User: The target is a DUF433 domain-containing protein from Cyanophyceae: MNTQLANSLAEAVSALSLEDFQAFQAALLEHMVRKTPGVAGGHACVRNTRIAVWTLISLAQQGADDEGLVRNFPGLTPFDLLAVRVYYQAHQTEIDGLIASHHSEDAWDAV

The starting binder is a nanobody: QVQLVQSGGGLVQAGGSLRLSCAASVRNFRIYVMGWYRQAPGKQRELVADILLDIEIYYADSGKGRFTISRDNAKNTVYLQMNRLKPEDTAVYYCHAELASRPGDEAWGQGTQVTVSS

Structure prediction before any mutation:
Amino acid sequence: MNTQLANSLAEAVSALSLEDFQAFQAALLEHMVRKTPGVAGGHACVRNTRIAVWTLISLAQQGADDEGLVRNFPGLTPFDLLAVRVYYQAHQTEIDGLIASHHSEDAWDAV
Amino acid sequence: QVQLVQSGGGLVQAGGSLRLSCAASVRNFRIYVMGWYRQAPGKQRELVADILLDIEIYYADSGKGRFTISRDNAKNTVYLQMNRLKPEDTAVYYCHAELASRPGDEAWGQGTQVTVSS
Repeated sequence: MNTQLANSLAEAVSALSLEDFQAFQAALLEHMVRKTPGVAGGHACVRNTRIAVWTLISLAQQGADDEGLVRNFPGLTPFDLLAVRVYYQAHQTEIDGLIASHHSEDAWDAV
Repeated sequence: QVQLVQSGGGLVQAGGSLRLSCAASVRNFRIYVMGWYRQAPGKQRELVADILLDIEIYYADSGKGRFTISRDNAKNTVYLQMNRLKPEDTAVYYCHAELASRPGDEAWGQGTQVTVSS
């Protein structure tokens, strides 16, 4: 754990103008979702994990709440789930297509 | 920490089938990405298939359409069903587990030889 780095980043972020803070937020959310060749078929995943955005959205549509998702994926944070929802709002066609092609409607009931 | 014990494998004629099994010694099997890798002599280890939960499955092109990965969460076991085997499928197959939310937190099985004769 690098507390000095975390504090330094927080100080820098808190000093930003409104415009620069908004740019920082967009950049941070962009880094929270990544497409990596060879990982989950190249689909959008949370950070550097193997957990695809479409999987989390699909589980949420099947009734999973944030507490259940965090419980089932230790290390997944509420901020990760925010990034996933923001990504989905901006990329609905992509994510809906992946969900439809996988036909996974009962997966949460099995959890 | 995580221990993976593989079974299955062996010698089979081309066109035949084999089922590989891998049992994991973990308390919460569901949160692991389970996978199969293979390594032929003189080649790099390559991903064959992996699975997260029962729904997020990826197959490498080499086995797509012939191989099926599945998991039994009650038995903490992952399977690879390999059909229509070809001589080029001959390799040591390794079971792999990686904690889904923490990349790098991983374990490997001992490996099992699969030999496909023409």

However plausible they seem, the structures and binding effects here are computed, not measured. What does the binder mutation I57E do?

Reply: Predicted affinity is about the same. Binder Ile57, in CDR2, only grazes target Arg50, and the glutamate finds no lasting partner despite the opposite charge nearby. The starting design remains the incumbent, the best so far, on which the next mutant is built.

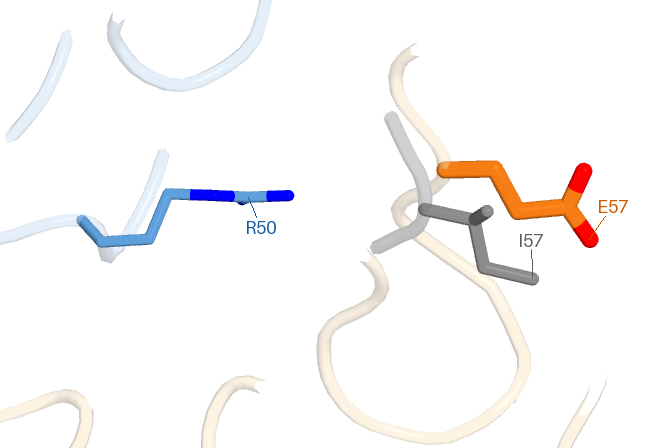
I57E beside target Arg50, with the old side chain in gray, the new one in orange and the target in blue. The close-ups each come from a single predicted structure, whose polar contacts are dashed; the discussion ignores those that don't recur across predictions.

User: What about I31V?

Reply: It is expected to make little difference. In CDR1, Ile31 rests against target Asn72 and Pro74, while the shorter valine reaches only Pro74. Elsewhere, binder Ile55 picks up target Leu59. The extra carbon of isoleucine seems dispensable, and the incumbent stays.

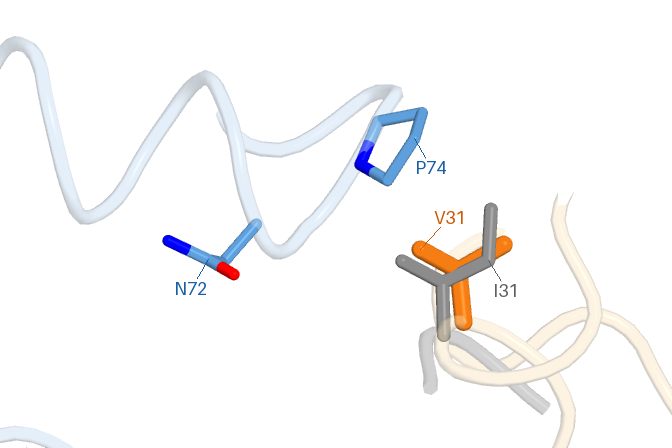
I31V with target Asn72 and Pro74.

User: And L53E+S101I?

Reply: The pair is predicted to impair binding and is dropped. Leu53 in CDR2 and Ser101 in CDR3 both lie against target Phe73, and the serine also touches target Gly75 and hydrogen-bonds to the backbone of target Pro74. The mutant cannot be placed reliably. Either a charge near the aromatic ring or extra bulk at 101 could be responsible.

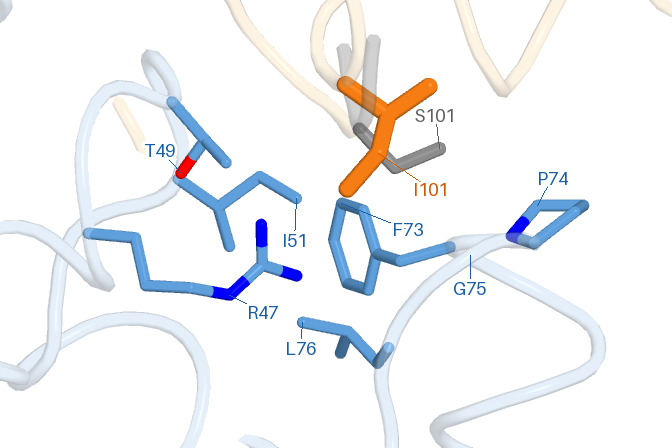
S101I among target Ile51, Phe73, Pro74 and Gly75.

User: How does A100L fare?

Reply: Predicted affinity falls, so alanine stays. Ala100 in CDR3 sits against target Ile51, and with leucine no convincing bound arrangement emerges. Both side chains are nonpolar, which suggests that the problem is size: a methyl group fits where a branched chain may not.

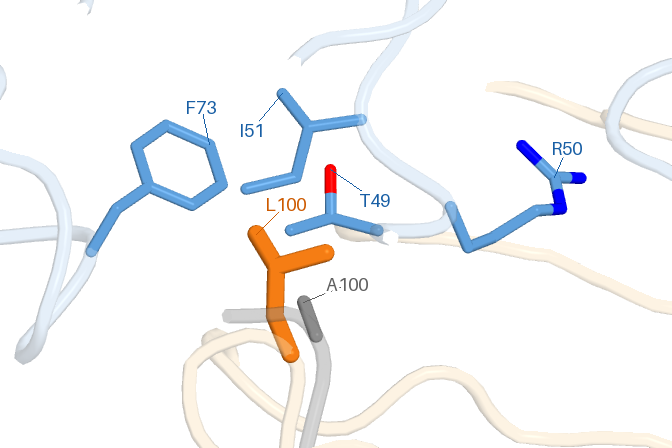
A100L laid onto the earlier design's pose, with target Thr49, Arg50, Ile51 and Phe73.

User: What happens with L53H+I57V?

Reply: This mutant is expected to hurt, and the incumbent stands. It alters Leu53's contact with target Phe73 and Ile57's faint one with target Arg50, and its position on the target becomes uncertain. Since position 57 tolerates glutamate, the more polar histidine at 53 is the likelier cause, though it is not tested alone.

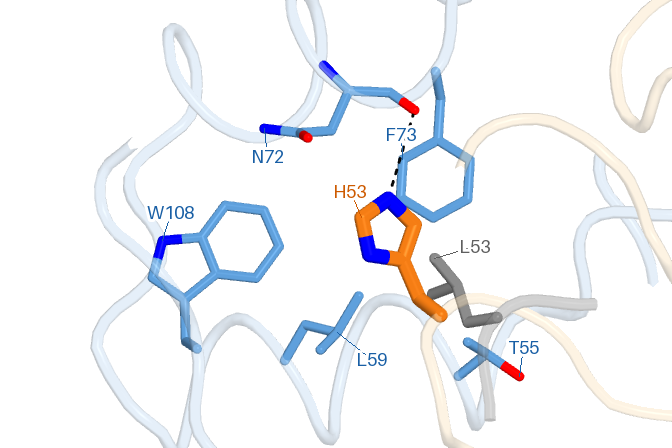
L53H near target Leu59, Phe73 and Trp108.

User: And L53G+S101L?

Reply: It is a predicted loss, and neither mutation is kept. Glycine removes the side chain that meets target Phe73, while leucine replaces the serine that hydrogen-bonds to target Pro74. With no dependable model of the complex, lost packing cannot be separated from possible crowding.

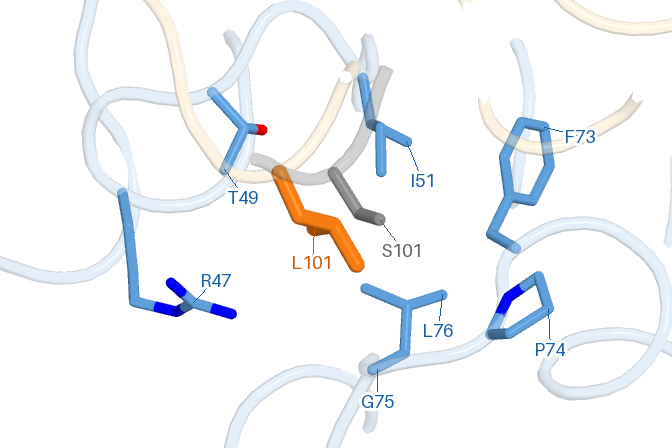
S101L with target Phe73, Pro74, Gly75 and Leu76.

User: What does I51G+S101G do?

Reply: It is predicted to improve binding and becomes the incumbent. Binder position 51, in CDR2, only brushes target Arg50 before and after. Gly101 gives up serine's hydrogen bond and lightly touches target Arg47, Thr49, Ile51, Pro74, Gly75 and Leu76. Meanwhile, binder Tyr58 gains contact with target Ala40, His43 and Arg50. Small, flexible glycines may let the loops settle differently, but neither can be credited alone.

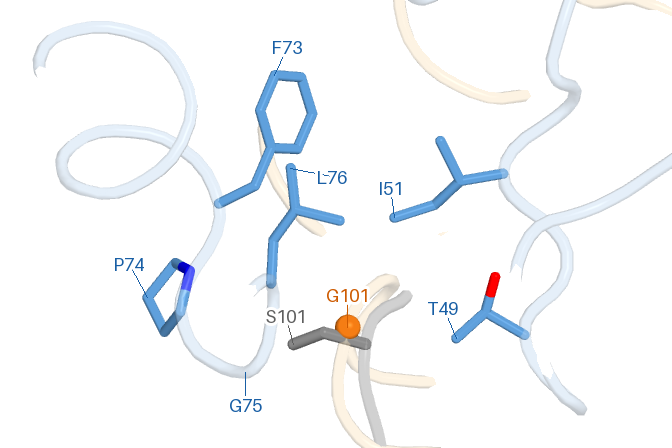
S101G with target Thr49, Ile51 and the stretch from Phe73 to Leu76.

User: How about D50Y+Y58R?

Reply: Predicted affinity falls sharply, so the incumbent holds. In CDR2, Asp50 forms a salt bridge with target Arg50, while Tyr58 lies against target Ala40, Gly41, His43 and Arg50 and hydrogen-bonds to target Trp54. The mutant has no reliable placement. Removing an acid and adding a positive charge near the target's arginine plausibly spoils the charge match.

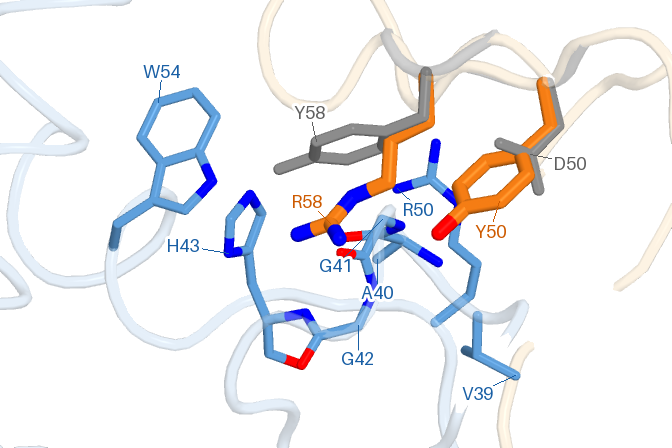
D50Y+Y58R laid onto the earlier design's pose, with target Gly41, His43, Arg50 and Trp54.

User: What about I31S?

Reply: It is expected to help and is carried forward. In the incumbent, Ile31 leans on target Pro74. Serine instead hydrogen-bonds to the backbone of target Asn72. Since shortening to valine changes little in the starting design, the benefit probably comes from this new polar contact more than from smaller size.

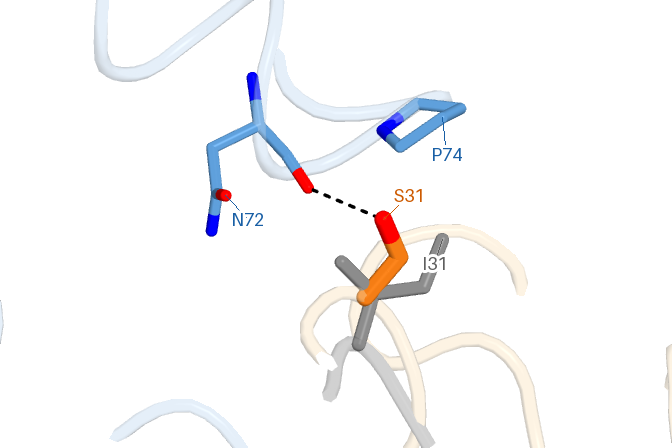
I31S beside target Asn72 and Pro74.

User: And D50L?

Reply: That is a large predicted loss, and Asp50 stays. Leucine is similar in shape to aspartate but cannot form the salt bridge to target Arg50, and the modelled complex becomes unreliable. Because the mutation comes alone, it is good evidence that the acidic group matters.

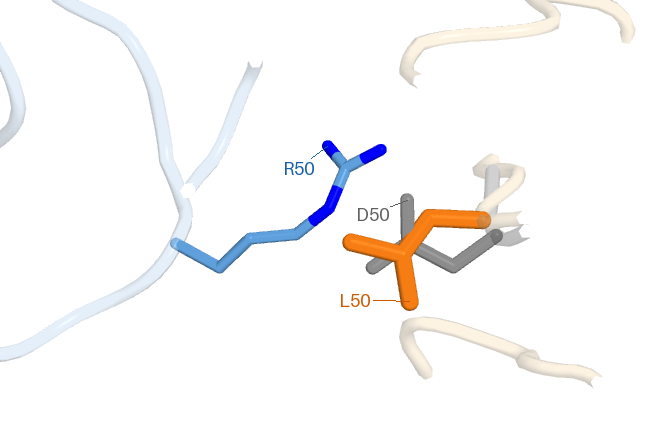
D50L laid onto the earlier design's pose, with target Arg50.

User: What happens with S31I+G101S?

Reply: It is predicted to impair binding severely, and the incumbent is unchanged. Both positions return to their starting residues. Ile31 trades the hydrogen bond to target Asn72 for contact with target Phe73 and Pro74, while Ser101 again touches that phenylalanine and bonds to the proline's backbone. Binder Leu53 gains target Val111, but binder Ile55 and Ala100 lose target Thr55 and Phe73, respectively. The restored contacts may come at the expense of the wider fit.

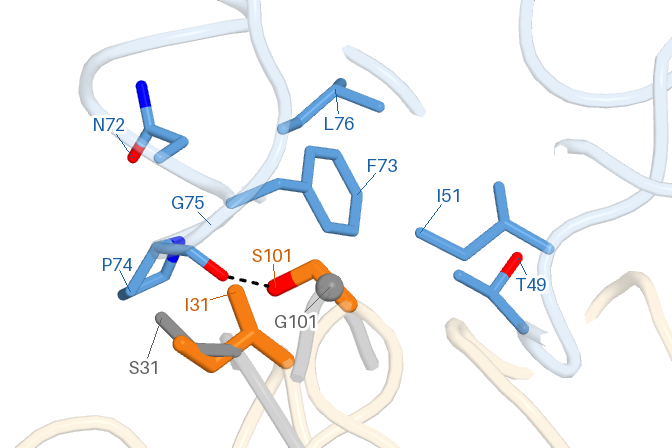
S31I+G101S with target Asn72, Phe73, Pro74 and Gly75.

User: How does R30V+R102M fare?

Reply: Predicted affinity hardly moves, so the pair is not adopted. Arg30 in CDR1 touches target Ala110 and Val111 and hydrogen-bonds to the alanine's backbone, whereas valine merely skims target Asn72, Phe73 and Val111. In CDR3, Met102 covers target Pro74 and Gly75 as arginine does. Binder Asn28 gains a hydrogen bond to target Asn72, binder Leu53 reaches target Val111, and binder Ala100 exchanges contact with target Phe73 for a backbone hydrogen bond with target Arg50. These shifts may cancel out.

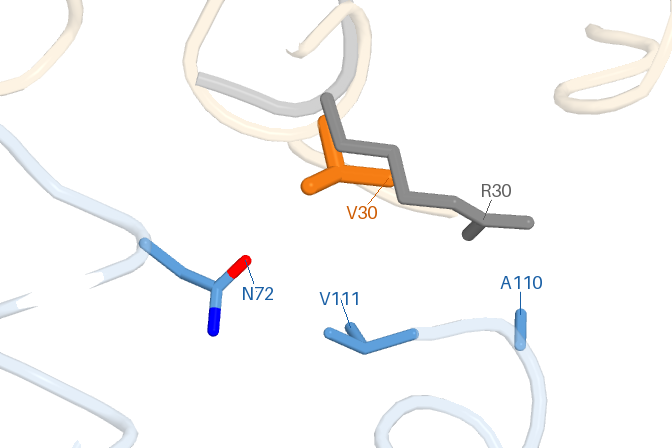
R30V with target Asn72, Ala110 and Val111.

User: And R30T+L52I?

Reply: Predicted affinity rises, making this the incumbent. Thr30 lets go of target Ala110 but keeps Val111, and hydrogen-bonds to target Asn72 through both its backbone and its side chain. In CDR2, Ile52 retains leucine's contacts with target Ile51 and Phe73 and adds Arg50. Binder Leu53, Ile55 and Glu56 also gain packing against target Val111, Leu59 and Thr55, respectively. A short polar anchor and a snugger hydrophobic fit could both contribute.

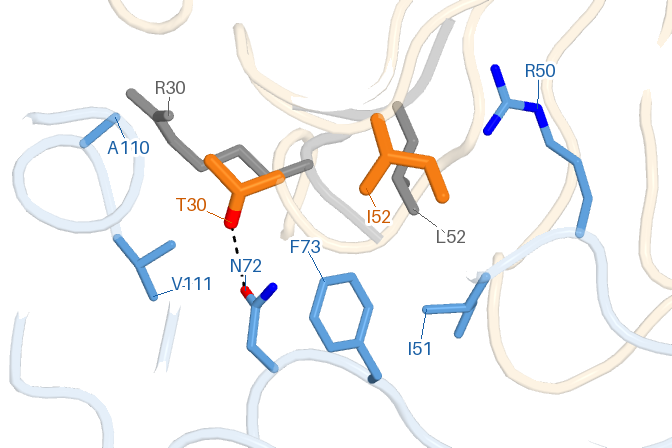
R30T+L52I with target Arg50, Ile51, Asn72, Phe73 and Val111.

User: What does I52A do?

Reply: It is expected to hurt badly, so Ile52 stays. Isoleucine spans target Arg50, Ile51 and Phe73, and the alanine mutant finds no well-defined place on the target. A methyl group is probably too small to fill that space.

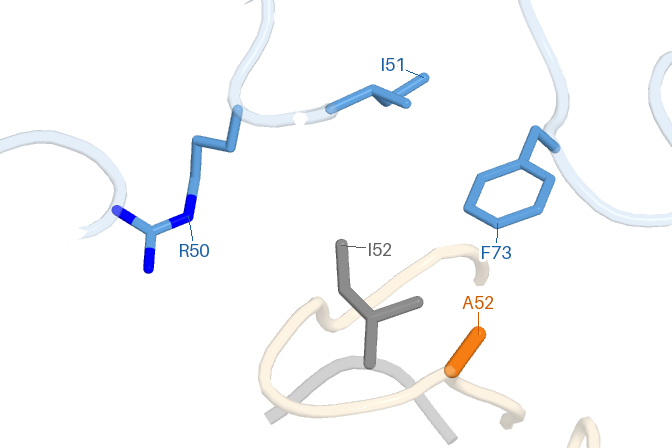
I52A facing target Arg50, Ile51 and Phe73.

User: What about L53V+Y58G?

Reply: Predicted affinity falls steeply, and the pair is discarded. In the incumbent, Leu53 contacts target Leu59 and Val111, and Tyr58 lies on target Gly41. Both mutations shrink side chains, which may strip away packing, but the mutant's structure is too uncertain to show which matters more.

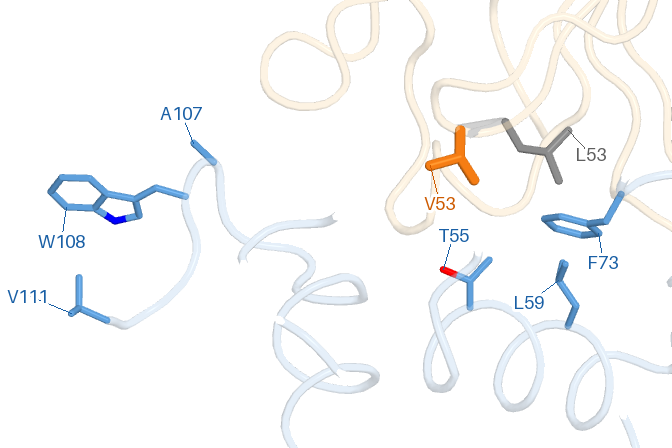
L53V near target Leu59, Phe73, Trp108 and Val111.

User: And Y58F+P103D?

Reply: The predicted loss is large, so neither is kept. Phenylalanine preserves the ring that meets target Gly41 but lacks the hydroxyl. In CDR3, aspartate replaces a rigid proline resting on target Asn48 and Thr49, adding charge and perhaps loosening the loop. No trustworthy complex emerges to distinguish these effects.

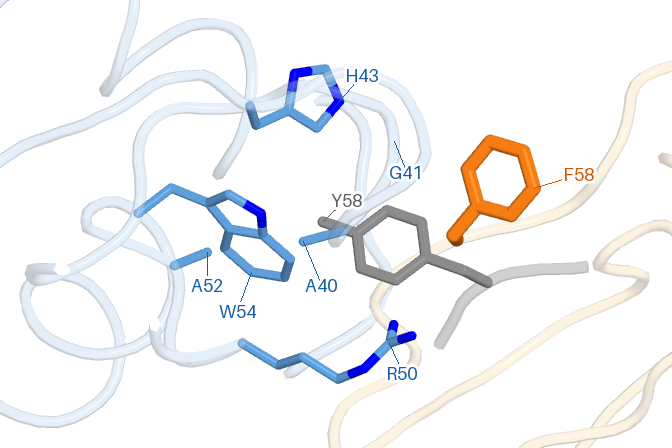
Y58F with target Gly41, His43, Arg50 and Trp54.

User: How about T30Y+Y58F?

Reply: It is predicted to impair binding greatly, and the incumbent stands. Tyr30 loses threonine's hydrogen bonds and only brushes target Asn72 and Phe73, perhaps because the ring is too bulky. Phe58 no longer holds target Gly41 or any steady partner, and binder Asp50 loses its backbone hydrogen bond to target Arg50. Either mutation could contribute.

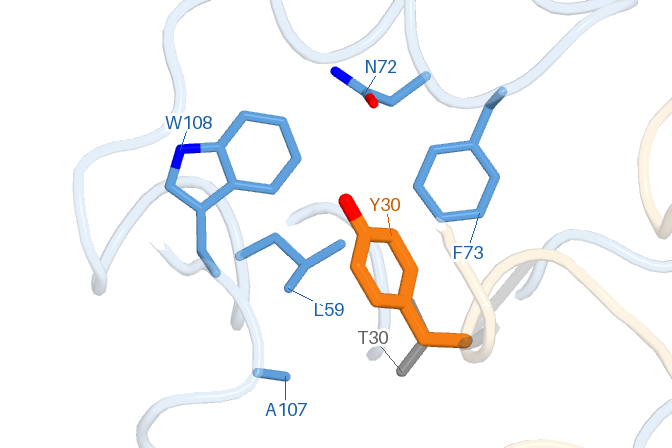
T30Y with the old binder laid onto the new pose, near target Leu59, Asn72 and Phe73.

User: What happens with I52K+Y58N?

Reply: It is expected to hurt a great deal and is not kept. Lysine brings a positive charge to where Ile52 meets target Arg50 and the nonpolar Ile51 and Phe73, while asparagine removes the ring from target Gly41. Both look unfavorable, but the mutant cannot be positioned with confidence.

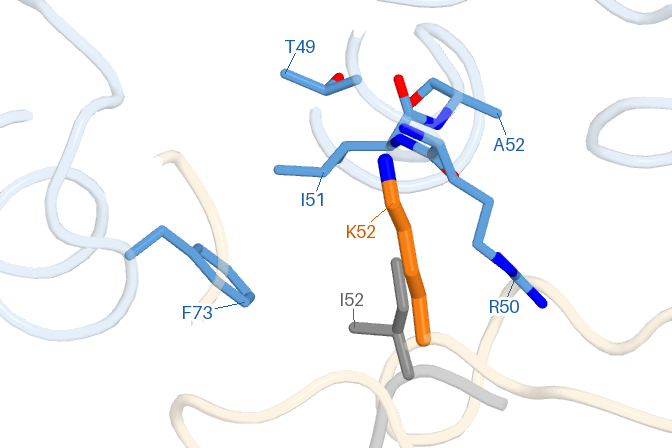
I52K laid onto the earlier design's pose, with target Arg50, Ile51 and Phe73.

User: Which design is best overall?

Reply: The incumbent, carrying R30T+I31S+I51G+L52I+S101G. It is predicted to bind far better than the starting design, and its interface is modelled with confidence.

Its sequence is: QVQLVQSGGGLVQAGGSLRLSCAASVRNFTSYVMGWYRQAPGKQRELVADGILDIEIYYADSGKGRFTISRDNAKNTVYLQMNRLKPEDTAVYYCHAELAGRPGDEAWGQGTQVTVSS

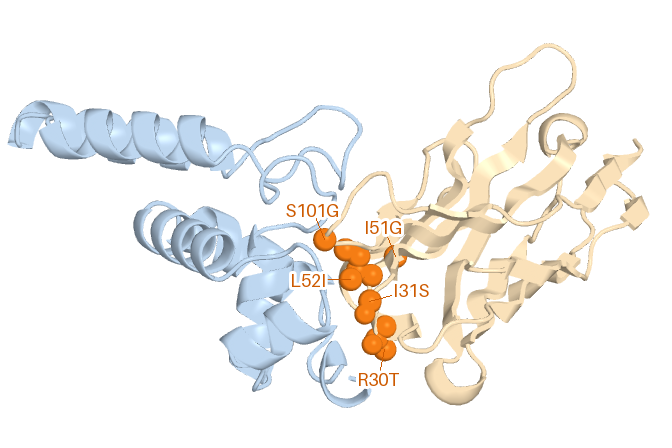
The final complex, with the target in pale blue, the binder in pale orange and the side chains that differ from the start as orange spheres.

User: What does this target want from a binder?

Reply: The predictions favor acids around target Arg50, with hydrophobic packing next door. Binder Asp50 and Glu56 both form salt bridges to that arginine, although Glu56 is never varied. Target Ile51 and Phe73 suit a substantial aliphatic side chain at binder position 52 and a small alanine at 100. Binder Leu53 and Ile55 extend the nonpolar surface to target Leu59.

In CDR1, they favor short hydroxyl-bearing residues, Thr30 and Ser31, that hydrogen-bond to target Asn72. The binder's glycines at 51 and 101 are favored as a pair. Its Leu53, Tyr58 and Pro103 look worth keeping, since every mutant that changes them is a predicted loss, though always with a second mutation present.

The changes to avoid are removing the acid at binder position 50, shrinking 52 and enlarging 100, and probably also adding bulk at 101 or a positive charge near target Arg50.